A flat run of beta strands offers a binder few obvious handholds. This site, on a fibronectin type-III domain-containing protein from Microbacter margulisiae, mixes greasy side chains that favor burial with charges and backbone groups that need partners once water is displaced. The problem was to satisfy both using an 81-residue helical minibinder. No binding measurements enter this account: every structure and outcome is a prediction.

Target sequence: MRKPKLVLSFVRLSIWEKIAYYRNVVAKMKDNTLFPTPDVPIADAEKKLDEFETAAQKARDGSTADTALMHQTEEETDAIFRKLAAYVERIADGDEAIILQAGFTLSKDPSPRKQPILMVEDGAMSGSVRLRRKAVTGSRSYIWQIIVGALPATEKDWVTLGVSTQVEYIAENLTIGTRYYFRSAAVTKDGTSAFCEPVSRIVQ

Starting binder: SKEKREAIKQALQGELFKAVVSFLSSDLSDEEVKEIAKLTNELIKFGQKEEKELIEKIDDEEEAKKIFKEKLEEKVKELLQ

The predicted pose of the binder on its target:
């Protein structure tokens, strides 16, 4: 049986898929004892990713110069994440669990498309978003959390938004033009589930 | 003091989340689940308001945390009657 390898297919993702991919990698590698000495400090990777994301947002309706800056920061960001991938593959030495703990992709058979657990849409009014999530069997309620700006390194940074008995929650009074991250956990008779993977959205 | 305010905010949000989970984790009937969810949202609103006030008044993280925890415990008792 072939050993799984870390693959660099992420460099071919579309701009917004790529940004989401890199955010997940940063979140999983930051302050992770499995990865104590990455070739590029995670803080530096995160800073470059922020620059790339900002340039991508501006390029949406921007000039030729804005698009050029986006491409430049994309190339710089890709180079950093290639270095991180090489480091992770070196540490893992064929251990797929270690590769997955950094958030990188394996060369196994193409994984089936995962439906996201959480989806975030623009709400009916400016400054609002509609959160929807996959139902959990046996769930009695759902806890919804929010954070502004960037994915936090620790659980303590998340702010509790509210609770619902439905798989939907409306977050209101958010700052227009600001990026927020959202996550949710289900509450069952056996306790609170793990939080789903966070999803971000710039509020309109 | 921006770093201190952020640390206090994080500590108070941690206490709020613990209170919310404890409140929701009770062994509940189906009727009780709807009411508890409604009361939990009242607790969250109360906690967010108290957090803002404490951050402006208190510079010490442990003092703010102690006061906030006591206020949350009192609110829980009030909500449960």
């Amino acid at each position: 049986m072939r050993k799984p390898k870390l693959v660099l297919s992420f460099v071919r993702l579309s701009i917004w898929e790529k940004i989401a991919y890199y955010r997940n990698v940063v979140a999983k590698m930051k302050d992770n004892t499995l990865f104590p000495t990455p070739d590029v400090p995670i803080a530096d990777a995160e800073k470059k990713l922020d620059e790339f994301e900002t340039a991508a947002q501006k390029a949406r309706d921007g000039s030729t110069a804005d698009t050029a800056l986006m491409h430049q920061t994309e190339e710089e960001t890709d180079a950093i994440f290639r270095k991180l991938a090489a480091y992770v593959e070196r540490i893992a030495d064929g251990d797929e669990a270690i590769i997955l703990q950094a958030g990188f992709t394996l060369s196994k058979d193409p994984s089936p498309r995962k439906q996201p657990i959480l989806m975030v849409e623009d709400g009916a009014m400016s400054g609002s978003v509609r959160l929807r999530r996959k139902a959990v069997t046996g769930s009695r309620s759902y806890i919804w959390q929010i954070i502004v700006g960037a994915l936090p390194a620790t659980e303590k940074d998340w702010v509790t938004l509210g609770v619902s008995t439905q798989v939907e929650y409306i977050a209101e009074n958010l700052t227009i033009g600001t990026r927020y991250y959202f996550r949710s956990a289900a509450v069952t008779k056996d306790g609170t589930s793990a939080f789903c993977e966070p999803v971000s959205r710039i509020v309109q | 003091s921006k770093e201190k305010r952020e640390a206090i905010k994080q500590a108070l949000q941690g206490e709020l989340f613990k209170a919310v989970v404890s409140f929701l984790s009770s062994d509940l009937s189906d009727e009780e689940v709807k009411e508890i969810a409604k009361l939990t949202n009242e607790l969250i609103k109360f906690g967010q308001k108290e957090e803002k006030e404490l951050i402006e008044k208190i510079d010490d993280e442990e003092e703010a945390k102690k006061i906030f925890k006591e206020k949350l415990e009192e609110k829980v008792k009030e909500l449960l009657q």

Residues numbered 140 and above here belong to the target, and lower numbers to the binder. Initially, helix 1 laid Phe17 and Leu24 against the target's hydrophobic patch of Ile143, Val163, Val187 and Phe195, while helix 2 hydrogen-bonded to exposed strand backbone. Each candidate was built from, and compared with, the best design so far, the incumbent.

V33T/I44N underperformed in silico. In helix 2, Thr33 still rested against the target's Arg140, while Asn44 gave up isoleucine's contact with Gly162 and bonded to the backbone of Thr160 and Leu161. Backbone bonds made by binder Gln13 and Leu28 disappeared, so the new polar contacts may merely have displaced others.

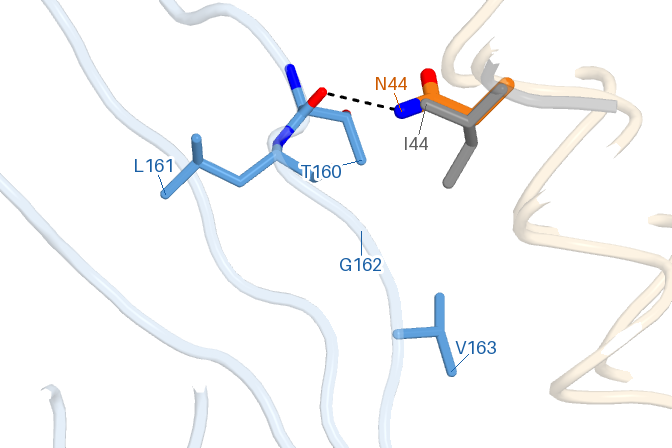
I44N beside target Thr160, Leu161, Gly162 and Val163, with the old side chain gray, the new one orange and target residues blue. Dashes in these pictures mark polar contacts in a single prediction; some don't hold up in repeat predictions, and the text doesn't count them.

Q13P/F17V brought a large predicted loss. Gln13 had bonded to the target's Thr160 backbone and Phe17 had covered Ile143 and Phe195, but the mutant could not be placed reliably. Proline may have disrupted helix 1, and valine offers much less surface than an aromatic ring.

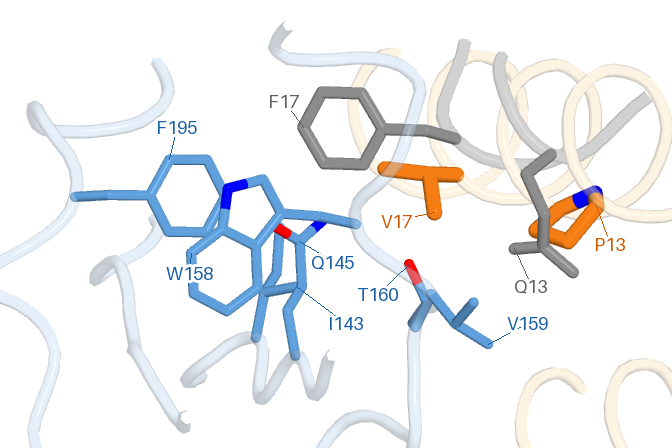
F17V and Q13P with target Ile143, Gln145, Trp158, Val159, Thr160 and Phe195.

F17M/L24M was expected to reduce affinity sharply. Met17 retained both of phenylalanine's partners, but Met24 no longer reached the target's Ile143, and binder Gln13 lost its contacts. Flexible methionines probably fitted this patch less snugly than a ring and a branched chain.

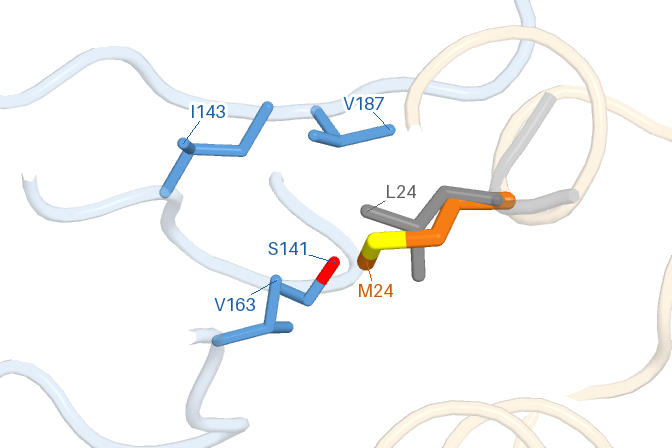
L24M among target Ser141, Ile143, Val163 and Val187.

For V21L/A37P, the result was a predicted loss. Both positions had only grazed the target; now Leu21 leaned on Thr192, and Pro37 on Val163, Ser164 and Thr165. However, binder Gln13 and Leu28 lost their bonds to the target, perhaps because proline distorted helix 2.

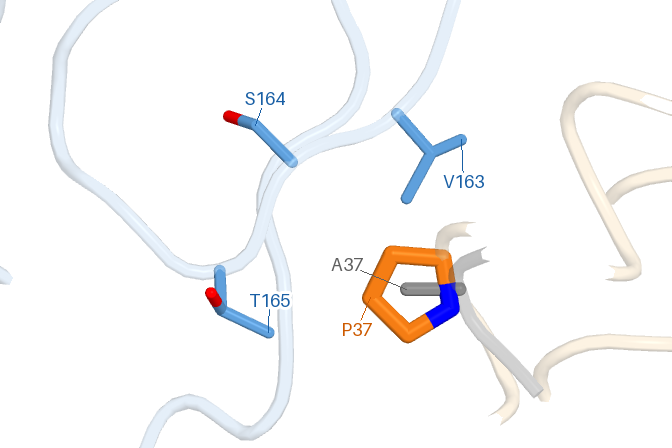
A37P next to target Val163, Ser164 and Thr165.

K9L/Q10N left predicted affinity essentially unchanged, and the starting design stayed. In helix 1, position 9 lost a marginal touch on the target's Val159, while the shorter Asn10 kept the hydrogen bond to Asp157 but shed glutamine's packing. Gln13's contacts also went, suggesting that this end of the interface had some slack.

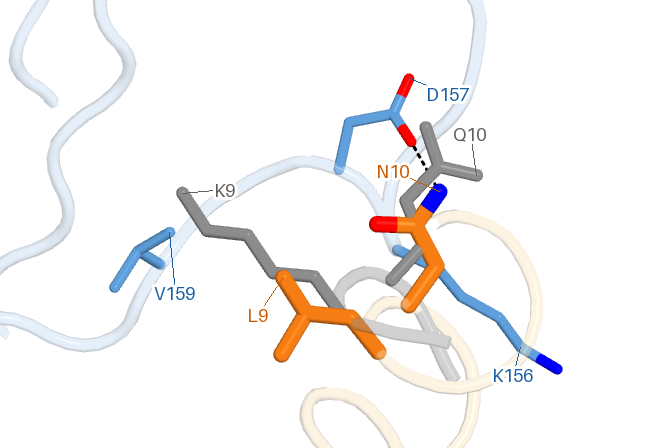
Q10N and K9L near target Lys156, Asp157 and Val159.

L28E/E50L outperformed in silico and became the incumbent. In the loop between the first two helices, Leu28's backbone bond to the target's Arg140 gave way to a glancing contact from Glu28. Position 50 had no lasting target contact either way. An acid near arginine could help electrostatically, but the contacts did not explain the gain.

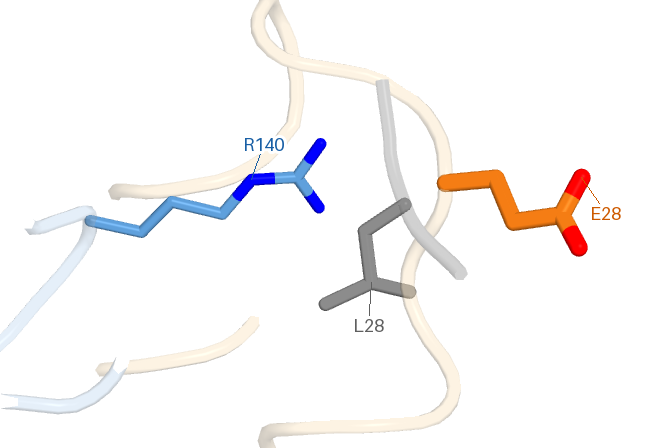
L28E alongside target Arg140.

Q13N/S25Q was expected to enhance affinity, and both mutations were carried forward. Asn13 left the target's Val159 and Thr160 to bond with the backbone of Lys156. In the loop, Gln25 reached Gly191, where serine had made no consistent contact. Either a better-placed amide or the loop's longer reach could have contributed.

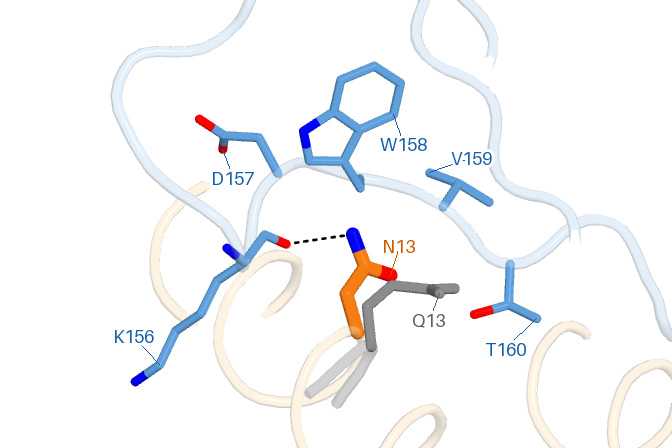
Q13N with target Lys156, Asp157, Trp158, Val159 and Thr160.

A predicted loss followed N13R/T40V. Arg13 moved the backbone bond from the target's Lys156 to Asp157 and touched Val159, while Val40 in helix 2 met Val163 just as threonine had. The long arginine may have been costlier to hold still, though removing threonine's hydroxyl could also have mattered.

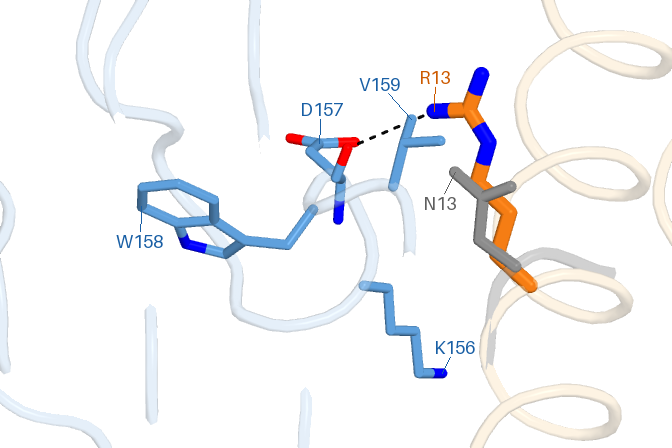
N13R near target Lys156, Asp157, Trp158 and Val159.

D30A/T40V underperformed badly in silico. Asp30, at the start of helix 2, had formed a salt bridge with the target's Arg140, which alanine could not replace. Val40 again kept its Val163 contact. Since the previous candidate shared T40V and suffered less, the missing charge pair was a plausible cause.

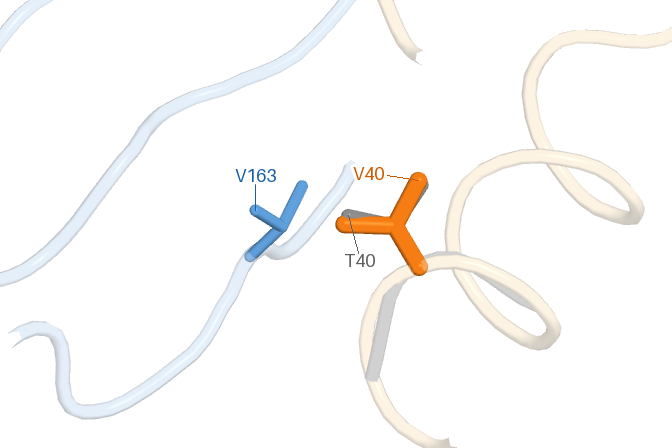
T40V against target Val163.

With D30E/N41W came another large predicted loss. Glu30 preserved the charge but not the salt bridge to the target's Arg140, suggesting that reach mattered too. In helix 2, Trp41 gave up asparagine's bond to the Val163 backbone and found no stable contact. Two polar anchors vanished together, leaving their shares unresolved.

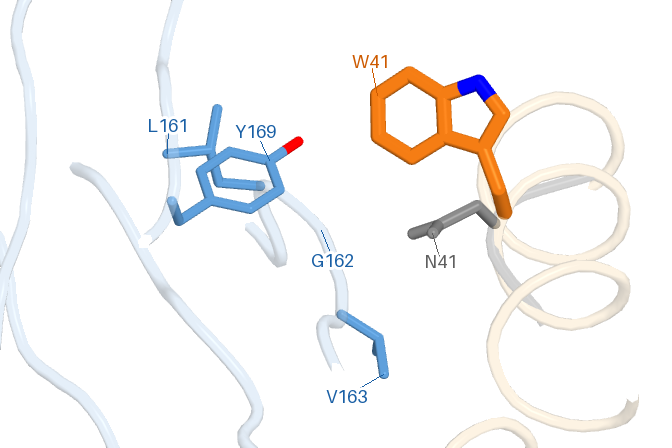
N41W with target Leu161, Gly162, Val163 and Tyr169.

V33E/A37M was expected to reduce affinity substantially. Glu33 exchanged valine's packing for a salt bridge with the target's Arg140, while binder Asp30 lost its own, as though the acids competed. Met37 spread across Ser141, Val163, Ser164 and Thr165. As with proline there, extra contact came without an overall benefit.

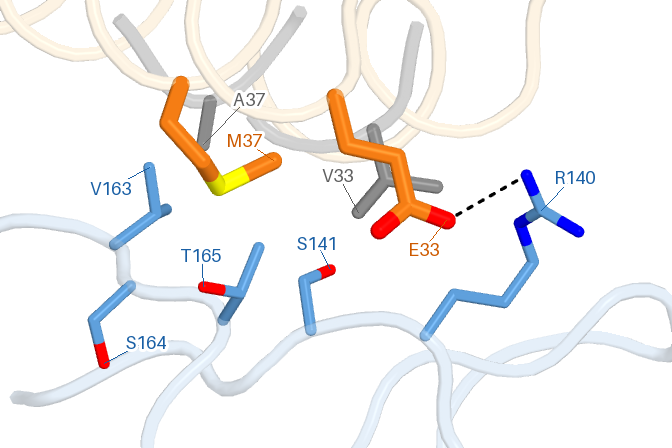
A37M and V33E beside target Arg140, Ser141, Val163, Ser164 and Thr165.

V33Y/Q48N delivered a predicted gain and took over as the incumbent. Tyr33 kept valine's contacts with the target's Arg140 and Thr165, adding packing and a hydrogen bond at Ser141. Asn48, farther along helix 2, preserved the bond to the Thr160 backbone. Binder Val20 and Val21 also settled onto Ile143 and Thr192. A ring tipped with a hydroxyl seemed well suited to this partly polar surface, although tyrosine was never tested alone.

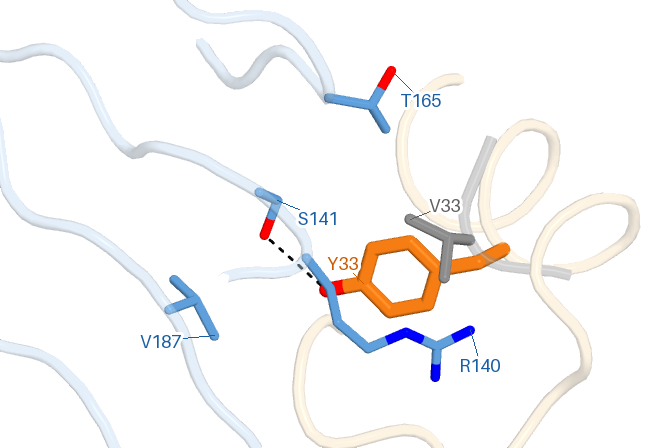
V33Y with target Arg140, Ser141, Thr165 and Val187.

L24D/S29K fell far below the incumbent in silico. Asp24 bonded to the target's Ser141 but abandoned Ile143, Val163 and Val187, probably a poor trade that put charge beside greasy side chains. In the loop, Lys29 lost serine's backbone bond to Arg140, possibly through repulsion. Binder Glu28, by then bonded to Arg140 again, lost that link, and Tyr33 lost its bond to Ser141.

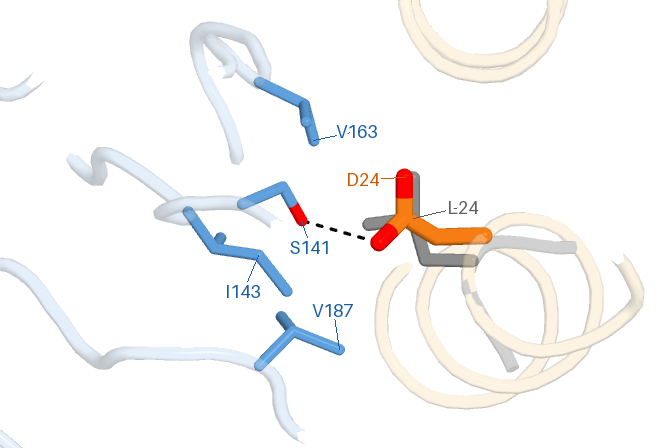
L24D among target Ser141, Ile143, Val163 and Val187.

E6Q/K66R performed about like the incumbent in silico and was not kept. In helix 1, Gln6 replaced a like-charge encounter with the target's Asp157 with a hydrogen bond, while position 66 in helix 3 remained outside the interface. Water may already have screened that peripheral repulsion.

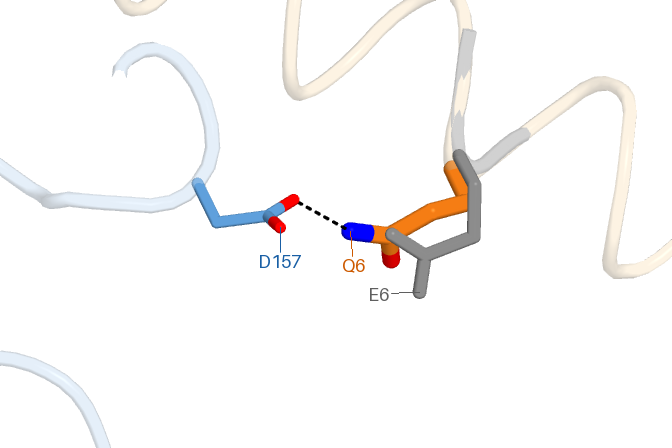
E6Q near target Asp157.

S26D/T40Y produced a steep predicted loss. Loop residue Asp26 kept serine's backbone bond to the target's Arg140, and Tyr40 pressed against Val163, which threonine by then only brushed. Yet binder Val20 and Val21 lost their packing, and Gln25 lost a bond to the Thr188 backbone. The bulky ring may have tilted the binder, or aspartate may have reshaped the loop.

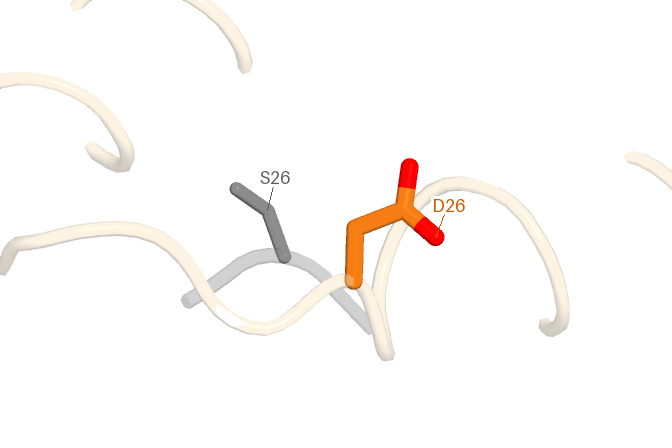
S26D, with no target residue close enough to be drawn.

The best design overall combined L28E/E50L, Q13N/S25Q and V33Y/Q48N. It far outperformed the start in silico, with a confidently modelled interface.

Final binder: SKEKREAIKQALNGELFKAVVSFLQSDESDEEYKEIAKLTNELIKFGNKLEKELIEKIDDEEEAKKIFKEKLEEKVKELLQ

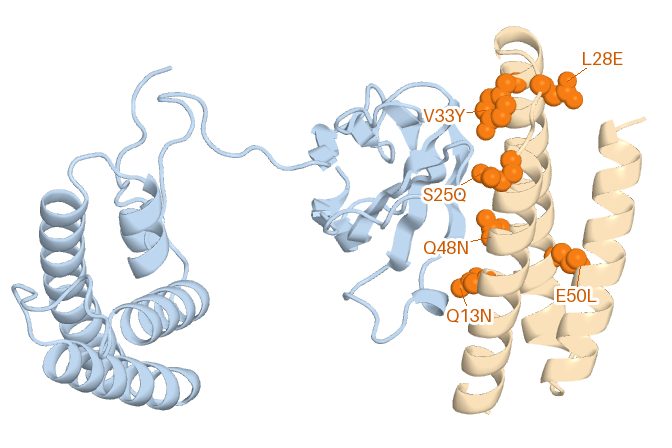
The whole final complex, with the target pale blue, the binder pale orange and side chains that differ from the start shown as orange spheres.

The predictions favor a hydrophobic center ringed by well-placed polar groups, though paired mutations make individual preferences tentative. On the binder, aromatic Phe17 and branched Leu24, supported by Val20 and Val21, cover the target's greasy surface around Ile143. The target's Arg140 is best served by a short acid at position 30, backbone bonds from loop residues 26, 28 and 29, and a tyrosine at 33 that also reaches Ser141. Binder amides at 13, 25, 41 and 48 pair with exposed target backbone, while Gln10 meets Asp157 and nonpolar Ile44 covers Thr160 and Gly162.

The predictions argue against proline within the contacting helices, methionine or charge in the hydrophobic center, extra bulk at 37, 40 or 41, and changes that break the salt bridge between binder Asp30 and target Arg140. Above all, they favor new contacts that leave the central packing and that salt bridge intact.